Student: What chemical problem does this site on the sporulation protein YyaC pose for a nanobody?

Tutor: It mixes greasy side chains with acidic and basic ones, across helices and loops. A binder must cover the former without stranding the latter away from water. The structures and binding effects here are a model's presumably reasonable guesses, with nothing measured.

Student: The target is: MDILKISYNNLNAISKISEVLRDIVNEDTLIVCIGSDRVLADSLAPMIGSILEKSTIRNKIFGVLGDSIHALNLEQKIQAIKNNYPNSNIIAIDACISKISDKGTIIISNKPVKPGLGVDKKLLEVGDYSIVGIIGRNKYDIYDTSDPELILDLADVISKSLISILLEKEERMIV

The starting nanobody is: EVQLVESGGGVVQPGGSLRLSCVASRIIFSLSIMAWYRQTPGNQRDWLATIFNGNHTSYADSVKGRFTVSRDNAKNTVYLQMNSLRPEDTALYYCRDLLDSYWGQGTLVTVSS

Predicted starting complex, target first:
Amino acid sequence: MDILKISYNNLNAISKISEVLRDIVNEDTLIVCIGSDRVLADSLAPMIGSILEKSTIRNKIFGVLGDSIHALNLEQKIQAIKNNYPNSNIIAIDACISKISDKGTIIISNKPVKPGLGVDKKLLEVGDYSIVGIIGRNKYDIYDTSDPELILDLADVISKSLISILLEKEERMIV
Amino acid sequence: EVQLVESGGGVVQPGGSLRLSCVASRIIFSLSIMAWYRQTPGNQRDWLATIFNGNHTSYADSVKGRFTVSRDNAKNTVYLQMNSLRPEDTALYYCRDLLDSYWGQGTLVTVSS
């Protein structure tokens, strides 16, 4: 079920997302970013992955620019992750279109993603929890979002929210 | 600290061509996503083109077919080839590293008859 729906431009978006993530993520959580780095709209998740990888968080990150997880390699990549980390919780990050939610909405839920912006394939469900950025209402809206600003703003809010709570938890572990 | 330095701006006649360059430092350039923007006085910066680390490109409708973005990873440089220039292309042109949100100082392009 959806735990939080919030617009990226809400002044309190980062703090509200971090507060929800406090009970969802920890230092052992695997962060799996699903999307292709071939088009801007589908690059939201791998951009987030690359931002997280460059940060000082210790979590394992899968799906980054230059080594993305997308429809063509999804099954292989997910199987490898599960083989190497069979007991770890996964938070999946993805982009989606929605006829119900406005573009720029960030949705956190306790359901896996079914990957594939623009891919209509019955695939593995990925993640124990998910963070989804809504990038448009339909495929035509994706053409209208060729401007990178929405994707960059979504990536900024989601990555800062994760970094904030994960670094906070690492500091508390010392005490 | 990322440093981005644009060059190649100047004054050209309508219908003319220019090639802009942006040299990046202190990044892993081959993994970067680079973009070009332009700005006229009193307006926000407008996105023009993006080039991904795999050399995939995308363009704003206003420049598609006239502008070409490319990269040379050995020189840490991204280029904007501008053809069929129009007076409305007069602007300060910026490159940007999309992941880090760093901007160059810009290079001025003036298209006038």

Numbering runs sequentially along each chain, without an antibody scheme. The first mutation is L99K, in the binder's CDR3, where leucine rests against the target's M47, S50, I51 and L65. What happens?

Tutor: Predicted affinity is far lower, and no reliable pose emerges. Lysine probably brings a charge onto a mostly nonpolar patch, with the target's positive K54 nearby. The starting sequence remains the working design.

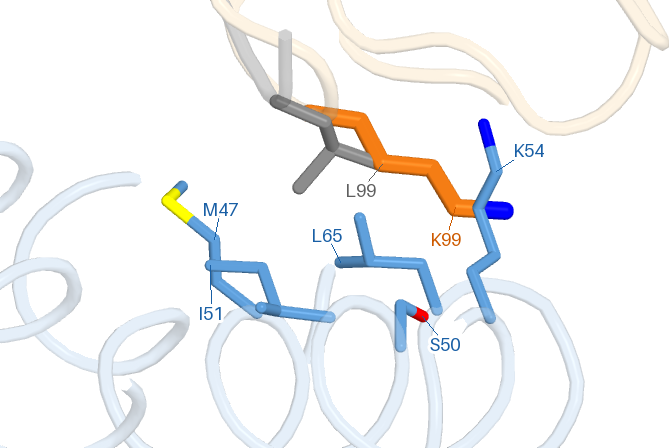
L99K beside target M47, I51 and L65, with the old side chain gray, the new one orange and target residues blue. Here and below, any dashes link polar atoms that lie close in one sampled model; the discussion ignores those that don't recur across predictions.

Student: What about R96L, also in CDR3? The arginine forms a salt bridge with the target's E149.

Tutor: That is predicted to destabilize the complex severely, leaving the binder's placement uncertain. Leucine cannot pair with a carboxylate, so E149 presumably loses its countercharge.

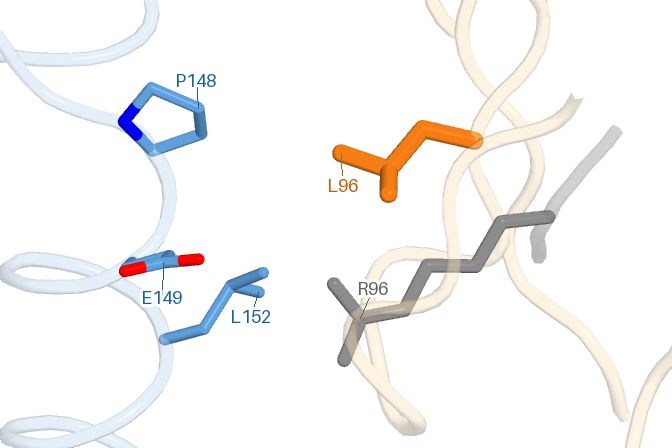
R96L with target P148, E149 and L152.

Student: L98V shortens a CDR3 leucine that lies against the target's L152. How does it fare?

Tutor: It ranks much lower, with no dependable pose. Valine is still nonpolar, but it branches close to the backbone and may fail to reach L152.

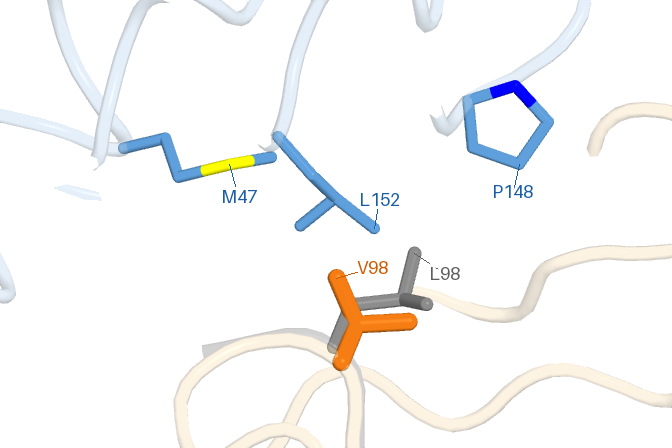
L98V with target M47, P148 and L152.

Student: In CDR2, the binder's S58 has no consistent contact with the target. What does S58H do?

Tutor: This mutant is expected to be a stronger binder and becomes the working design. Histidine hydrogen-bonds to the backbone of target D37 and packs against V39 and L40. Binder F52 also gains contact with target M47, while binder H56 now touches and hydrogen-bonds to D37. A ring that is both flat and polar seems to suit this loop and help seat its CDR2 neighbors.

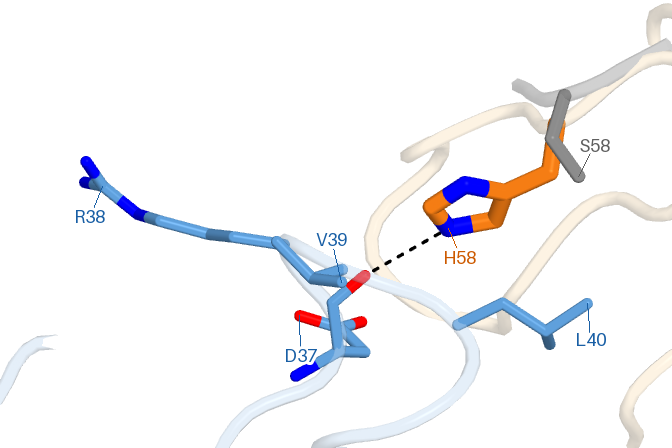
S58H with target D37, R38, V39 and L40.

Student: With H58 in place, binder L99 touches the target's M47 and I51. What about L99E?

Tutor: Predicted affinity is much lower, and the model finds no convincing pose. Both charges have now fared badly here, which suggests that the cost lies in putting any charge on this greasy patch.

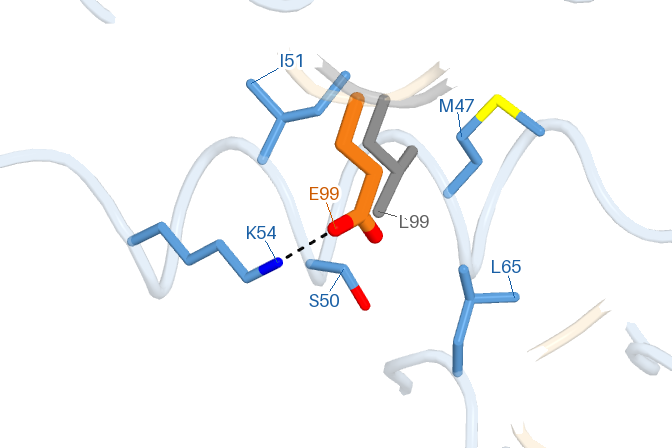
L99E with target M47, I51, K54 and L65.

Student: And R96L on this background, where the arginine still pairs with target E149?

Tutor: Again it ranks far lower, without a trustworthy pose. The added CDR2 contacts apparently cannot make up for the missing salt bridge.

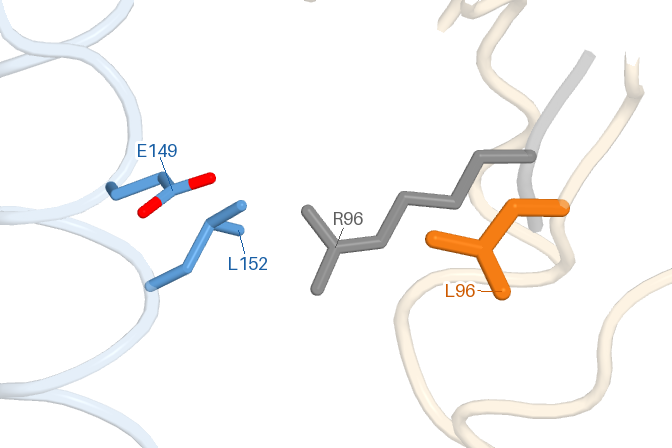
R96L with target E149 and L152.

Student: F52Y adds a hydroxyl to a CDR2 ring that contacts the target's D37, L40, S43, M47 and L65. What is the effect?

Tutor: It is expected to be a weaker binder, so F52 stays. Tyrosine hydrogen-bonds to S43 and keeps the other contacts except M47, but binder H56 loses its hydrogen bond to D37. Accommodating the hydroxyl may shift the ring and its loop, costing more than the new bond repays.

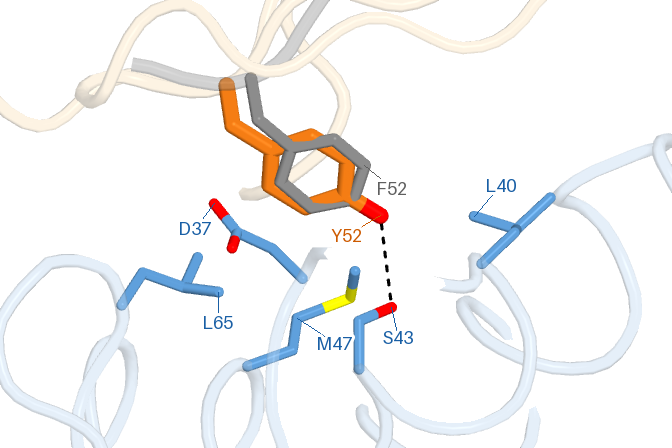
F52Y with target D37, L40, S43, M47 and L65.

Student: Suppose F52Y comes with H58I, altering that same ring and the histidine that meets the target's D37 backbone, V39 and L40?

Tutor: The pair is predicted to destabilize the complex greatly, and no clear pose remains. Since F52Y alone does less harm, H58I probably adds to the damage, perhaps because isoleucine's side chain cannot hydrogen-bond. The two could also interact.

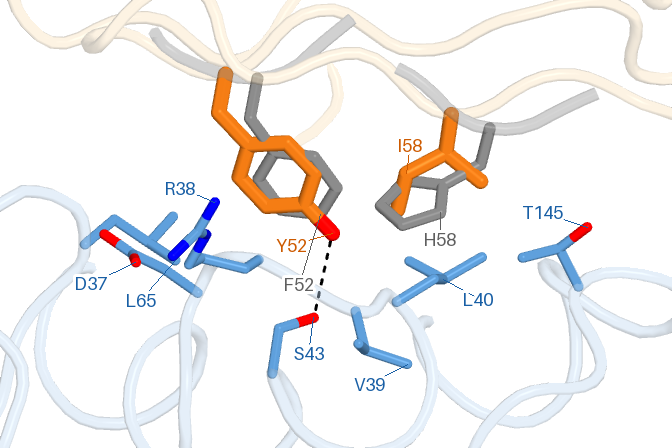
F52Y and H58I with target D37, V39, L40, S43 and L65.

Student: H58W puts a larger ring where histidine lies on target V39 and L40 and bonds to the D37 backbone. How does that compare?

Tutor: It ranks far below the working design, with its placement unresolved. Tryptophan has a hydrogen-bond donor too, but its bulk and geometry may keep that donor from the backbone.

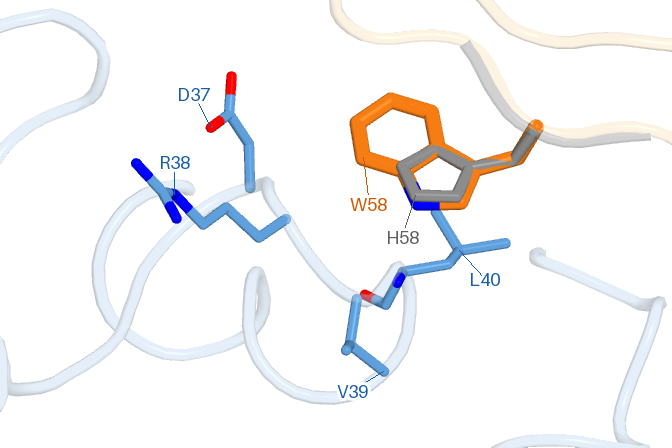
H58W laid onto the earlier design's pose, with target D37, R38, V39 and L40.

Student: What does L98F do to the CDR3 leucine that touches target L152?

Tutor: Predicted affinity is higher, and F98 joins H58 in the working design. The ring keeps the L152 contact, while binder I33 loses target M47 and binder W47 loses target S146. Those changes do not explain the gain. Taken with valine's result, it suggests that this position favors a nonpolar side chain with more reach.

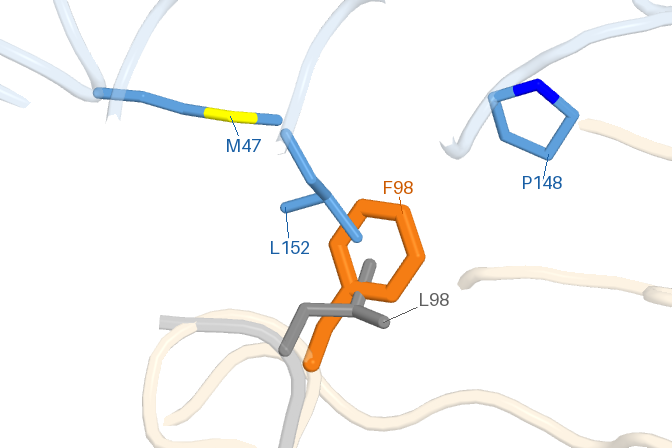
L98F with target M47, P148 and L152.

Student: Next is R96Y with L99A. The arginine pairs with target E149, and the leucine now touches just target M47.

Tutor: A much weaker binder is expected, with no credible pose. Tyrosine lacks the positive charge and alanine offers little nonpolar surface. Either could be responsible, and this mutant cannot separate them.

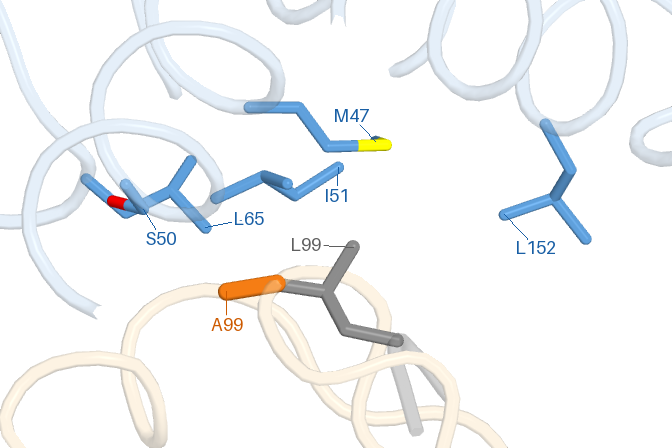
L99A with target M47, I51, L65 and L152.

Student: H58F swaps one ring for another at the target's D37 backbone, V39 and L40. What follows?

Tutor: Predicted affinity is far lower, and the pose is undetermined. Phenylalanine could in principle cover the nonpolar residues, but it is larger and cannot supply histidine's hydrogen bond. Being aromatic is apparently not enough.

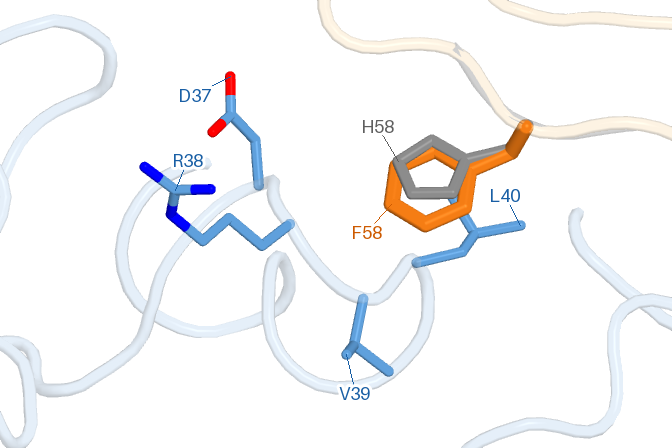
H58F laid onto the earlier design's pose, with target D37, R38, V39 and L40.

Student: How about I33S with L99Y? The CDR1 isoleucine sits on target L65, and the leucine on target M47.

Tutor: Together they rank much lower and yield no reliable pose. Serine may leave L65 uncovered, and tyrosine may crowd the surface around M47, but their separate effects are unknown.

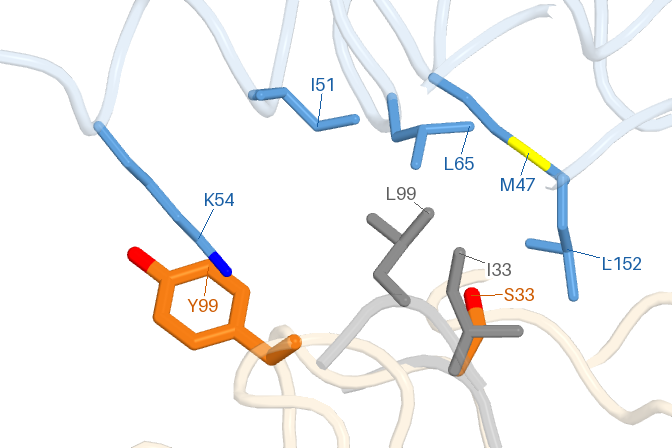
L99Y and I33S laid onto the earlier design's pose, with target M47, I51 and L65.

Student: What if H58D puts an acid in place of the histidine contacting target V39, L40 and the D37 backbone?

Tutor: The mutation is predicted to destabilize the complex sharply, with no settled placement. Aspartate cannot donate a hydrogen bond when charged, and it may be repelled by D37. The original serine was tolerated, so lost contacts alone are probably not the whole explanation.

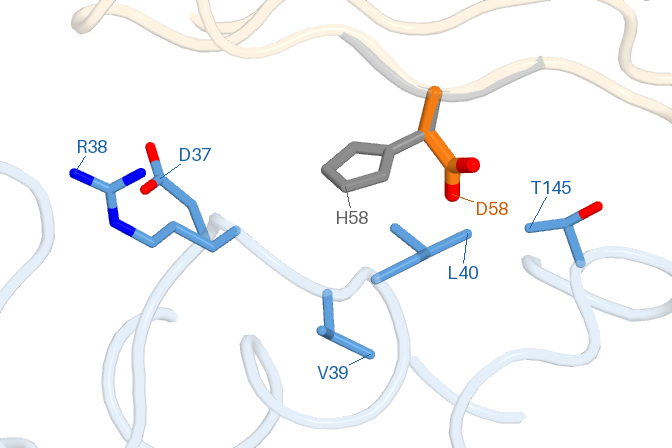
H58D laid onto the earlier design's pose, with target D37, R38, V39 and L40.

Student: L99F keeps the side chain on target M47 nonpolar. How does it rank?

Tutor: Far lower, and the model cannot place it with confidence. Shape seems to matter here as well as greasiness, since a rigid ring may not fit where branched leucine does.

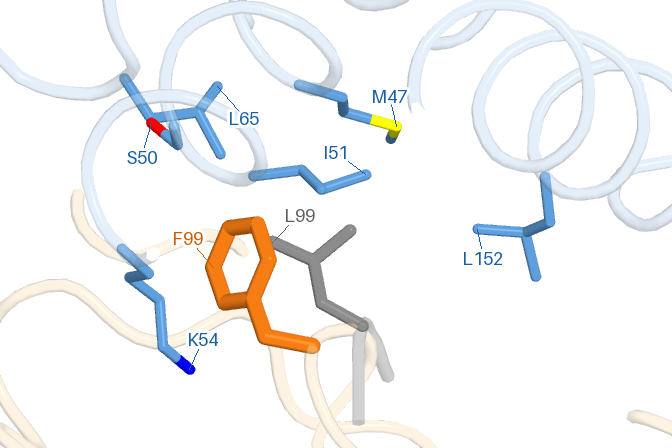
L99F with target M47, I51, L65 and L152.

Student: Consider F52S with Y59R, both in CDR2. The phenylalanine touches target D37, L40, S43, M47 and L65, and the tyrosine's backbone hydrogen-bonds to target T145.

Tutor: This is expected to be a far weaker binder. Serine touches only D37, forming a hydrogen bond, while arginine keeps the backbone bond to T145 and binder F98 picks up target L40. Losing the ring's broad packing is the likeliest cause, though Y59R may contribute.

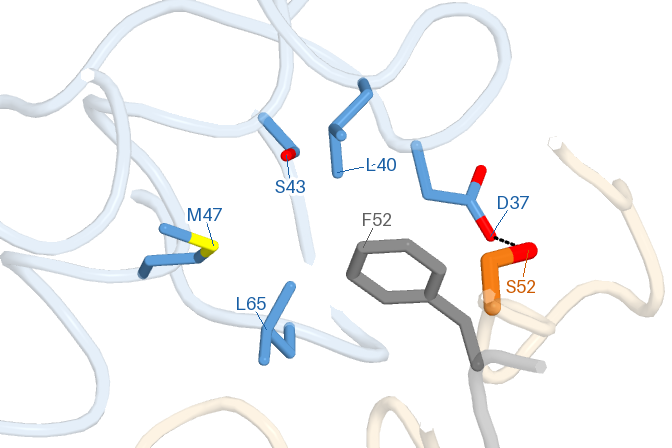
F52S with target D37, L40, S43, M47 and L65.

Student: And L31K with N53Q? The CDR1 leucine makes no lasting target contact, and the CDR2 asparagine only grazes target D37 and G66.

Tutor: The pair is predicted to stabilize the complex, and both mutations are kept. K31 still has no regular contact, while Q53 packs against target L65 and binder I33 regains target M47. Glutamine's extra length may help it reach L65, and lysine may suit an exposed position, but neither can be credited alone.

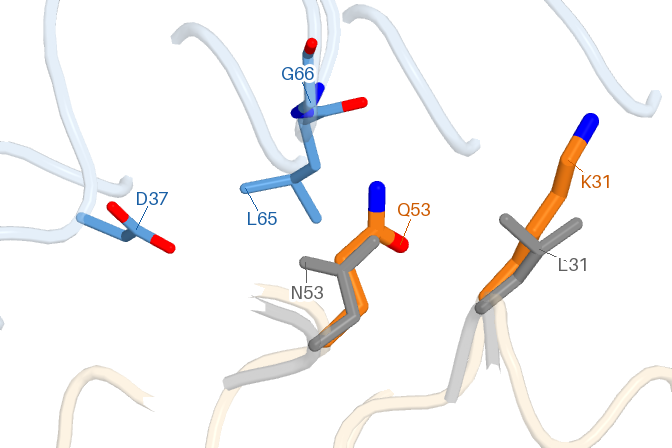
N53Q and L31K with target D37, L65 and G66.

Student: Which design comes out best overall?

Tutor: The one carrying L31K, N53Q, S58H and L98F. It ranks far higher than the start, and its interface is predicted with confidence. Its sequence is: EVQLVESGGGVVQPGGSLRLSCVASRIIFSKSIMAWYRQTPGNQRDWLATIFQGNHTHYADSVKGRFTVSRDNAKNTVYLQMNSLRPEDTALYYCRDFLDSYWGQGTLVTVSS

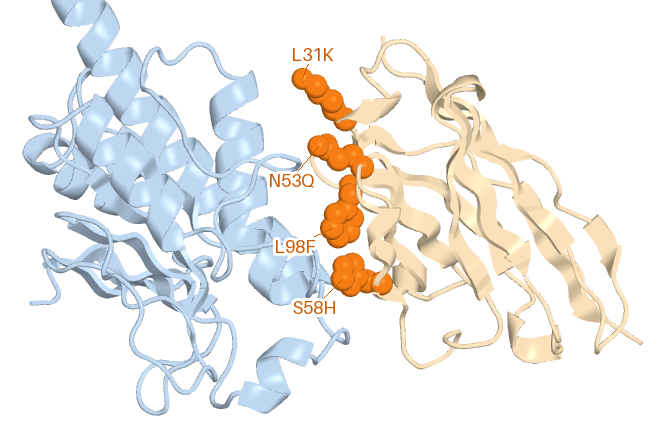
The whole final complex, with the target pale blue, the binder pale orange and side chains that differ from the start as orange spheres.

Student: So what does this target want from a binder?

Tutor: The predictions favor a closely fitted nonpolar center with polar partners around it. On the binder, F52 spans the target's L40, M47 and L65, L99 covers M47 and I51, and F98 meets M47 and L152. Binder I33 and Q53 add packing on L65, and framework W47 lies against target L40, T145 and P148.

Around that center, the modelled interface pairs binder R96 with target E149, which also accepts a hydrogen bond from binder Y37. Binder H58 and H56 engage the target's D37 loop, and 58 favors histidine's compact, polar ring. The binder's D100 salt bridge to K54 and its Y59 backbone bond to T145 are present too, though their importance is untested.

The predictions argue against charge or an aromatic ring at binder position 99, shortening 98, removing the positive charge at 96, adding a hydroxyl to F52 or probably shrinking it, and placing an acid or a larger ring at 58.